Designing a minibinder against a DUF6664 domain protein

How does a small protein grip a helical surface where oily and charged side chains lie side by side? This site, on a DUF6664 domain-containing protein from Bacillota, sets a valine, a methionine and a tryptophan among lysines, aspartates and glutamates. A binder has to cover the nonpolar atoms without leaving nearby charges stripped of water and unpaired. Every structure and binding effect described here is computed, not measured.

The target sequence: MDSNYMPLPERISKQFSEVDSDIVMDLWKNSPPYKALKQQMEEMKKQNPFIMQLLEGKGAVNLTGEEHEILTAFFRLYMKADNMEREHIYFRGHTDGFAYLQKIGALKNE

The starting binder, 81 residues long: MVRFSEDIWVKIDGGNVVIIDEARNEETRIPVDDLIRYFAAQGDEDALAIADFLAYVKKSGSYRDLRVVAHQARKYLRAHQ

Predicted structure:
Amino acid sequence: MDSNYMPLPERISKQFSEVDSDIVMDLWKNSPPYKALKQQMEEMKKQNPFIMQLLEGKGAVNLTGEEHEILTAFFRLYMKADNMEREHIYFRGHTDGFAYLQKIGALKNE
Amino acid sequence: MVRFSEDIWVKIDGGNVVIIDEARNEETRIPVDDLIRYFAAQGDEDALAIADFLAYVKKSGSYRDLRVVAHQARKYLRAHQ
């Protein structure tokens, strides 16, 4: 028995880029801690050019113990920002799921 | 370079957003400054925030930032067709 319900993977594939952009822009605009965190990461990249050479460069790279500690601190900031973004995606999934069910009439049938 | 969707890749190269469509074997290049000007010119609070974010990402965005840039760049392209 087929239904008119659009499968979740299809809905995600169609809308994820907009959702992904929306949650980042919401955090950037409305979360001073998030914006400050991103700007701190940018300042670290400017002060420590080896970080960008690792992320976008080619070939082998040797790190001193001090550079390794700096890189670890950078990744900690990255993970903190990523956790904030993942939390927002999670909440957005709930509201989008509700809106979809409402749009197709699934919530108005008793 | 990061994957934006199943067939779409994105990178920033020399101040340009580069969108690579593998399914169509096409590449599109948009100067980041053109995107910044486009969103800044719209003037509303959300568009100004996008322009501010693009200025931040111009040289050193993370994987997630590039996906956001790709999304905004595609909106720009649709507005200019």

The binder presents mainly its second and third helices. Its Phe53 and Val68 cover target Val24 and Met25, while its Asp52, Phe53 and Tyr56 surround target Trp28. Each variant is made from the baseline, the best design so far, and compared with it. Below, residues belong to the binder unless marked as the target's.

Tyr56 to Leu with Arg64 to Asn ranks about the same, so the baseline stays. On helix 2, leucine keeps tyrosine's contacts with target Trp28, Lys38 and Glu42 and adds target Gln39. On helix 3, Asn64 loses arginine's salt bridge to target Asp20 but hydrogen-bonds to target Glu85. Gains and losses may cancel.

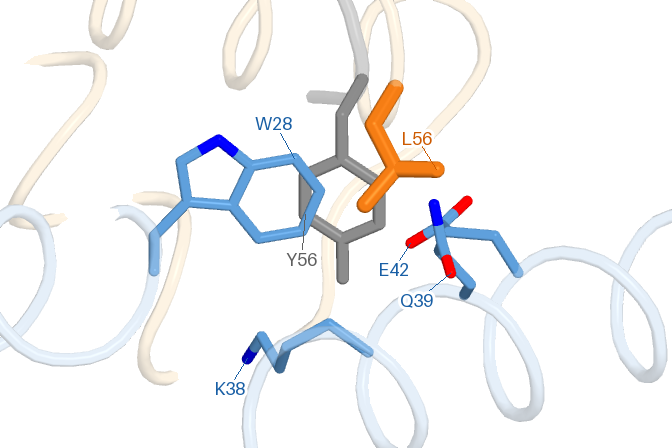
Tyr56 to Leu beside target Trp28, Lys38, Gln39 and Glu42, with the old side chain gray, the new one orange and target residues blue. Dashes in these pictures mark polar contacts in a single prediction; the description keeps to bonds found in a majority of the models.

Tyr63 to Asp leaves predicted binding essentially unchanged and is not kept. Neither side chain at this helix 3 position holds a lasting contact with the target, although a few contacts shift elsewhere.

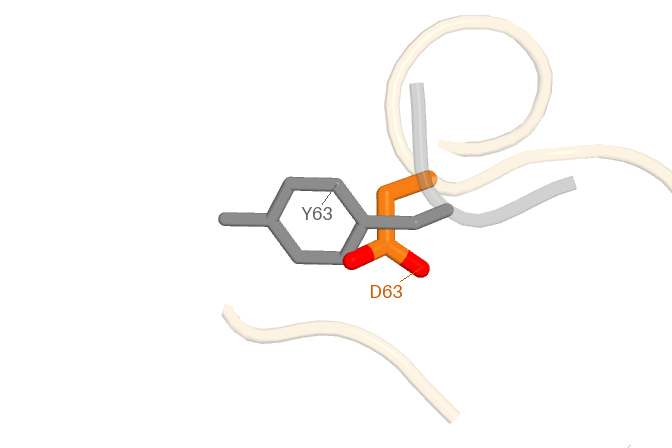
Tyr63 to Asp, with no target residue near enough to draw.

Phe4 to Ala with Arg67 to Met is predicted to bind much more weakly. In the baseline, Phe4 on the first strand rests against target Ser17, and Arg67 pairs with target Asp20. Methionine cannot form that salt bridge, but the variant has no reliable docked structure, and either substitution could be responsible.

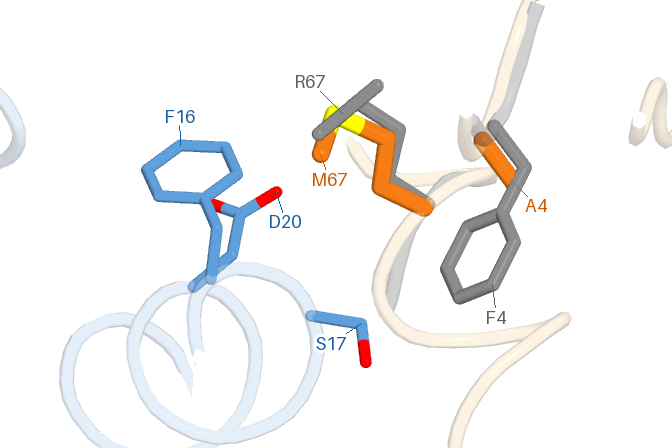
Arg67 to Met and Phe4 to Ala, overlaid on the baseline pose near target Phe16, Ser17 and Asp20.

Combining Lys59 to Glu, Arg64 to Leu and Asp65 to Ala ranks far worse. Lys59 has no stable partner, whereas Arg64 and Asp65 form salt bridges with target Asp20 and Lys38. The new placement is uncertain, but nonpolar replacements plausibly leave those target charges less well compensated.

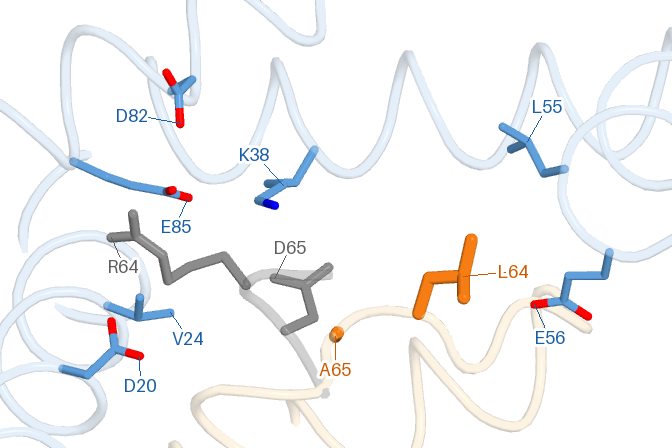
Arg64 to Leu and Asp65 to Ala, overlaid on the baseline pose near target Asp20, Val24, Lys38 and Glu85.

For Phe4 to Leu with Glu45 to Ile, the predicted effect is strongly negative. Glu45 lies against target Lys29, so isoleucine removes a complementary charge, while leucine removes the ring beside target Ser17. With no trustworthy model of the complex, the cause remains open.

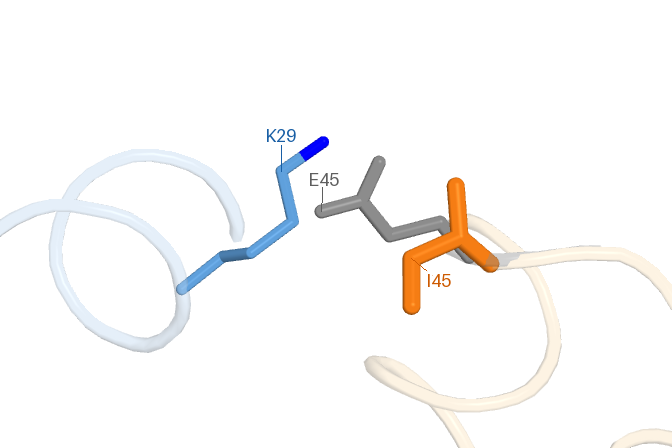
Glu45 to Ile, overlaid on the baseline pose beside target Lys29.

Asp52 to Glu, Tyr56 to Trp and Asp65 to Leu together are heavily disfavored by the calculation. Asp52 hydrogen-bonds to target Trp28 and pairs with target Lys35. A longer acid and a larger ring may crowd this region, and Leu65 cannot pair with target Lys38, though the new contacts are unresolved.

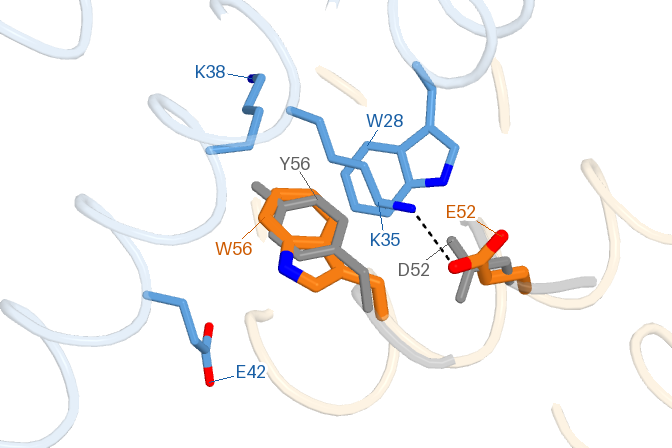
Tyr56 to Trp and Asp52 to Glu near target Trp28, Lys35, Lys38 and Glu42.

A variant with Phe4 to Tyr, Glu45 to Asp and Ala49 to Leu ranks worse. In the baseline, Phe4 touches target Ser17 and the other two touch target Lys29. The variant cannot be placed with confidence, so the contacts do not identify a cause.

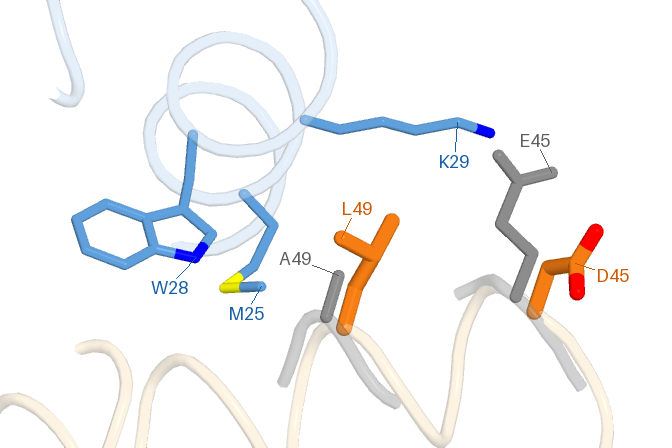
Ala49 to Leu and Glu45 to Asp near target Met25, Trp28 and Lys29.

Tyr56 to His with Gln72 to Arg is predicted to bind more tightly and becomes the baseline. Histidine keeps the packing against target Trp28, Lys38 and Glu42. Where Gln72 hydrogen-bonds to target Ser21, Arg72 lies along target Met25 and forms a salt bridge with target Asp22, which Lys75 now also reaches. Phe4 and Ile50 loosen their hold on the target. The smaller ring and the new charge pairs could both contribute.

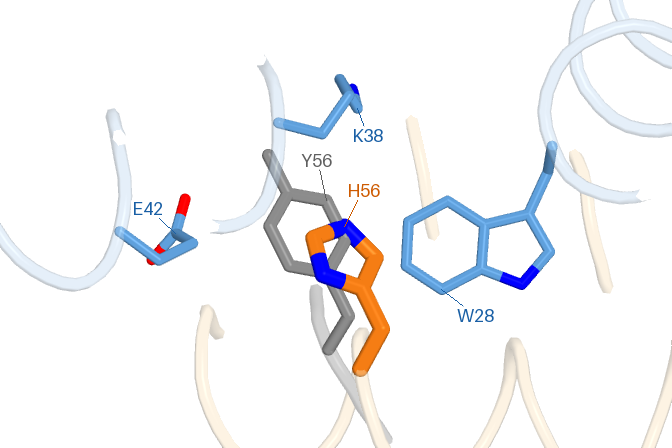
Tyr56 to His among target Trp28, Lys38 and Glu42.

Ala49 to Gly, Asp52 to Ile and Lys75 to Glu are together predicted to impair binding severely. No dependable complex emerges, but chemistry suggests several costs. Glycine tends to destabilize helices, isoleucine cannot make the polar bonds to target Trp28 and Lys35, and Glu75 would repel target Asp22.

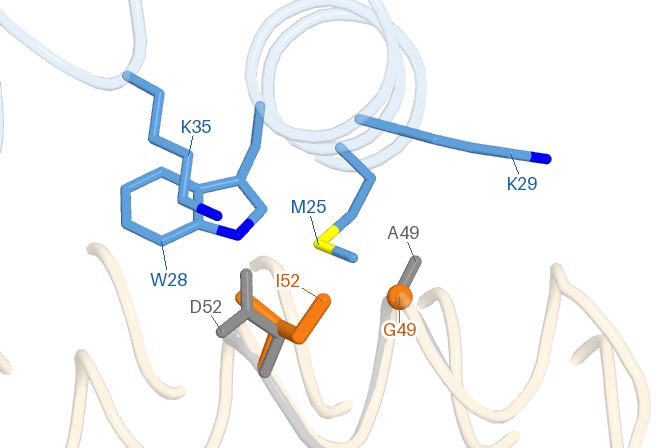
Asp52 to Ile and Ala49 to Gly, overlaid on the baseline pose near target Met25, Trp28, Lys29 and Lys35.

With Asp46 to Trp, Ile50 to Tyr and Val68 to Leu, the design ranks far worse. Asp46 pairs with target Lys29, Ile50 only grazes target Met25, and Val68 nestles against target Ser21, Val24 and Met25. All the replacements are larger and may prop the helices apart, although the model is too uncertain to show it.

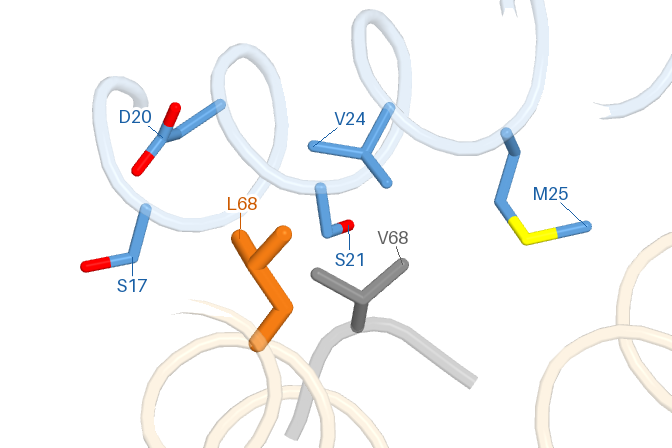
Val68 to Leu near target Ser17, Asp20, Ser21, Val24 and Met25.

Changing His56 to Tyr is predicted to weaken binding. Tyrosine still meets target Trp28 and Lys38 but loses the contact with target Glu42. This reversal isolates position 56: with Arg72 present, the calculation prefers histidine.

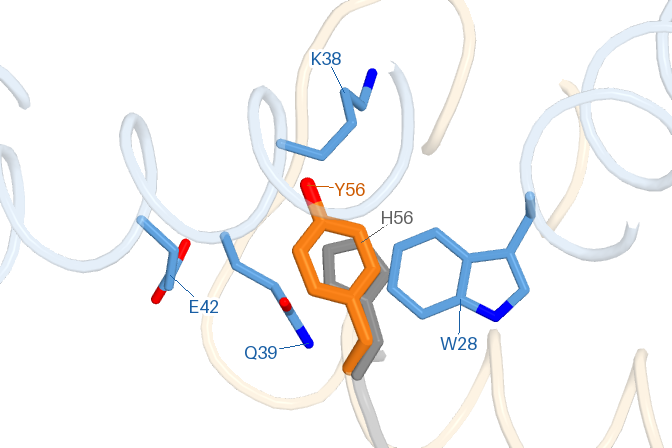
His56 to Tyr beside target Trp28, Lys38, Gln39 and Glu42.

Changing His56 to Phe is predicted to improve binding and is carried forward. Phenylalanine retains target Trp28, Lys38 and Glu42 as neighbors and adds target Gln39, while Phe53 now reaches target Lys38. A nonpolar ring probably suits the tryptophan and the carbon stems of these long polar side chains. Tyrosine differs only by a hydroxyl, which may be awkward to accommodate here.

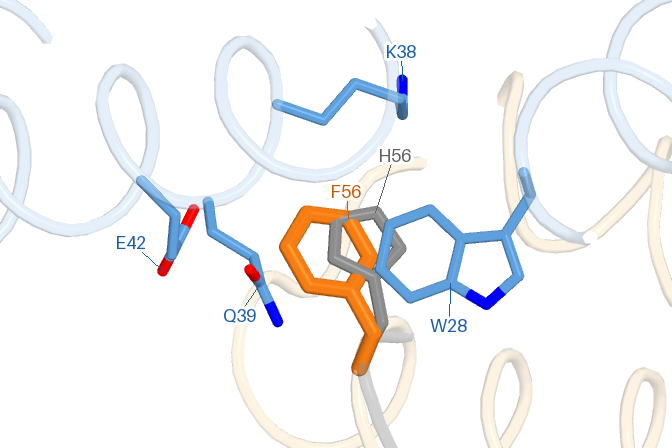
His56 to Phe beside target Trp28, Lys38, Gln39 and Glu42.

Asp52 to Gly, Phe53 to Leu and Arg72 to Lys have a large negative predicted effect. Glycine deletes the bonds to target Trp28 and Lys35. Leucine replaces a ring spanning target Val24, Met25, Trp28 and Lys38, and lysine may not reproduce arginine's bridges to target Asp22 and Asp26. The resulting arrangement is unreliable, and these costs cannot be separated.

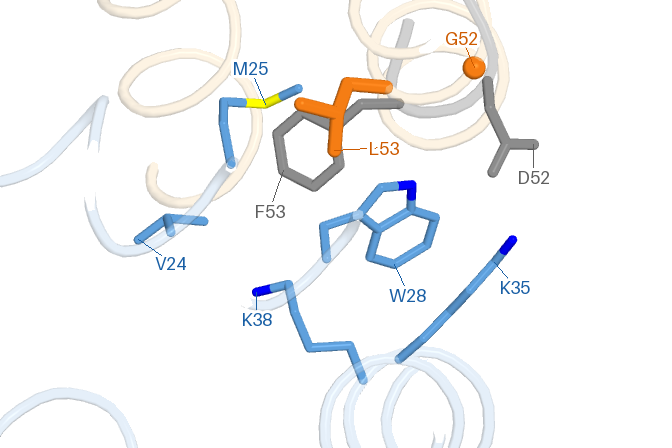
Phe53 to Leu and Asp52 to Gly, overlaid on the baseline pose near target Val24, Met25, Trp28, Lys35 and Lys38.

The variant with Ala49 to Leu, Ala70 to Leu and Arg74 to Glu ranks better, and all three join the baseline. Leu49 keeps alanine's contact with target Lys29 and extends to target Met25. That added burial may outweigh the lost salt bridges from Asp46 to target Lys29 and from Arg72 to target Asp22. Positions 70 and 74 make no persistent target contact but could act through helix stability or charge. Leu49 also appears in an earlier, disfavored combination, so it cannot take sole credit.

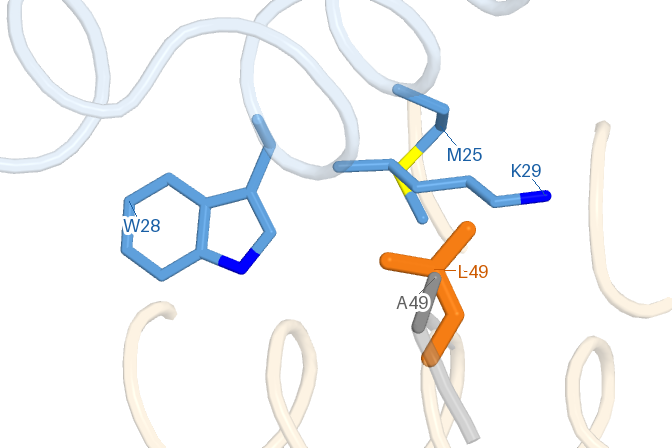
Ala49 to Leu near target Met25, Trp28 and Lys29.

Lys59 to Val has a neutral predicted effect and is set aside. Lysine merely brushes target Glu42, and valine's closer packing there brings no evident gain.

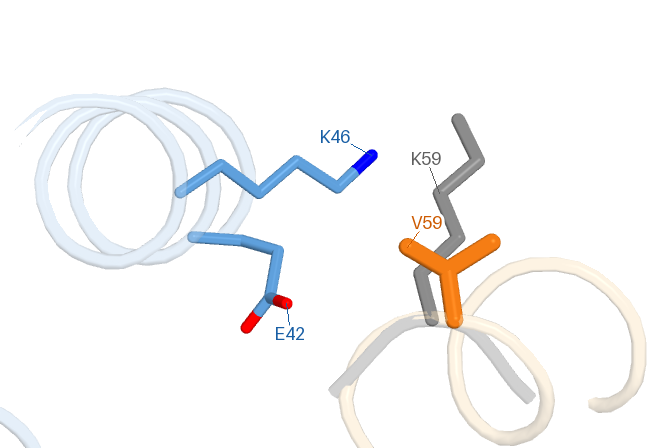
Lys59 to Val near target Glu42 and Lys46.

Glu6 to Asp with Lys59 to Val ranks about level with the baseline, which stands. Position 6, in a loop, loses a glancing contact with target Lys14, and Val59 only skims target Glu42. Both positions appear peripheral.

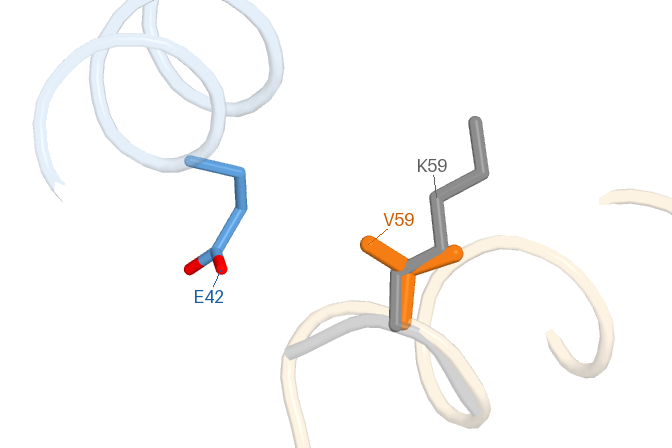
Lys59 to Val beside target Glu42.

The best design overall carries Ala49 to Leu, Tyr56 to Phe, Ala70 to Leu, Gln72 to Arg and Arg74 to Glu. It ranks far better than the start, and its interface is predicted with confidence.

Its sequence: MVRFSEDIWVKIDGGNVVIIDEARNEETRIPVDDLIRYFAAQGDEDALLIADFLAFVKKSGSYRDLRVVLHRAEKYLRAHQ

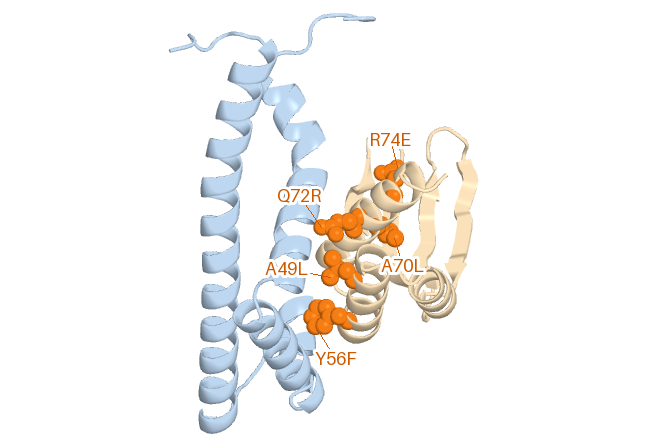
The final complex, with the target pale blue, the binder pale orange and side chains that differ from the start as orange spheres.

For this target, the predictions favor a nonpolar center, with binder Leu49, Phe53, Phe56, Val68 and the stem of Arg72 covering target Val24, Met25 and Trp28. The clearest evidence is at position 56, where phenylalanine ranks above histidine and histidine above tyrosine.

Around that center, they favor matched charges. Binder acids at 45, 52 and 65 face target Lys29, Lys35 and Lys38. Arg64 pairs with target Asp20 and Glu85, Lys75 pairs with target Asp22, and His71 hydrogen-bonds to target Ser17. The substitutions tried at 6 and 63, and valine at 59, matter little. The calculations disfavor combinations that strip or reverse the paired charges, shrink Phe53, or add bulk at 46, 50 and 68 together, though these warnings rest on grouped substitutions and single out no one residue.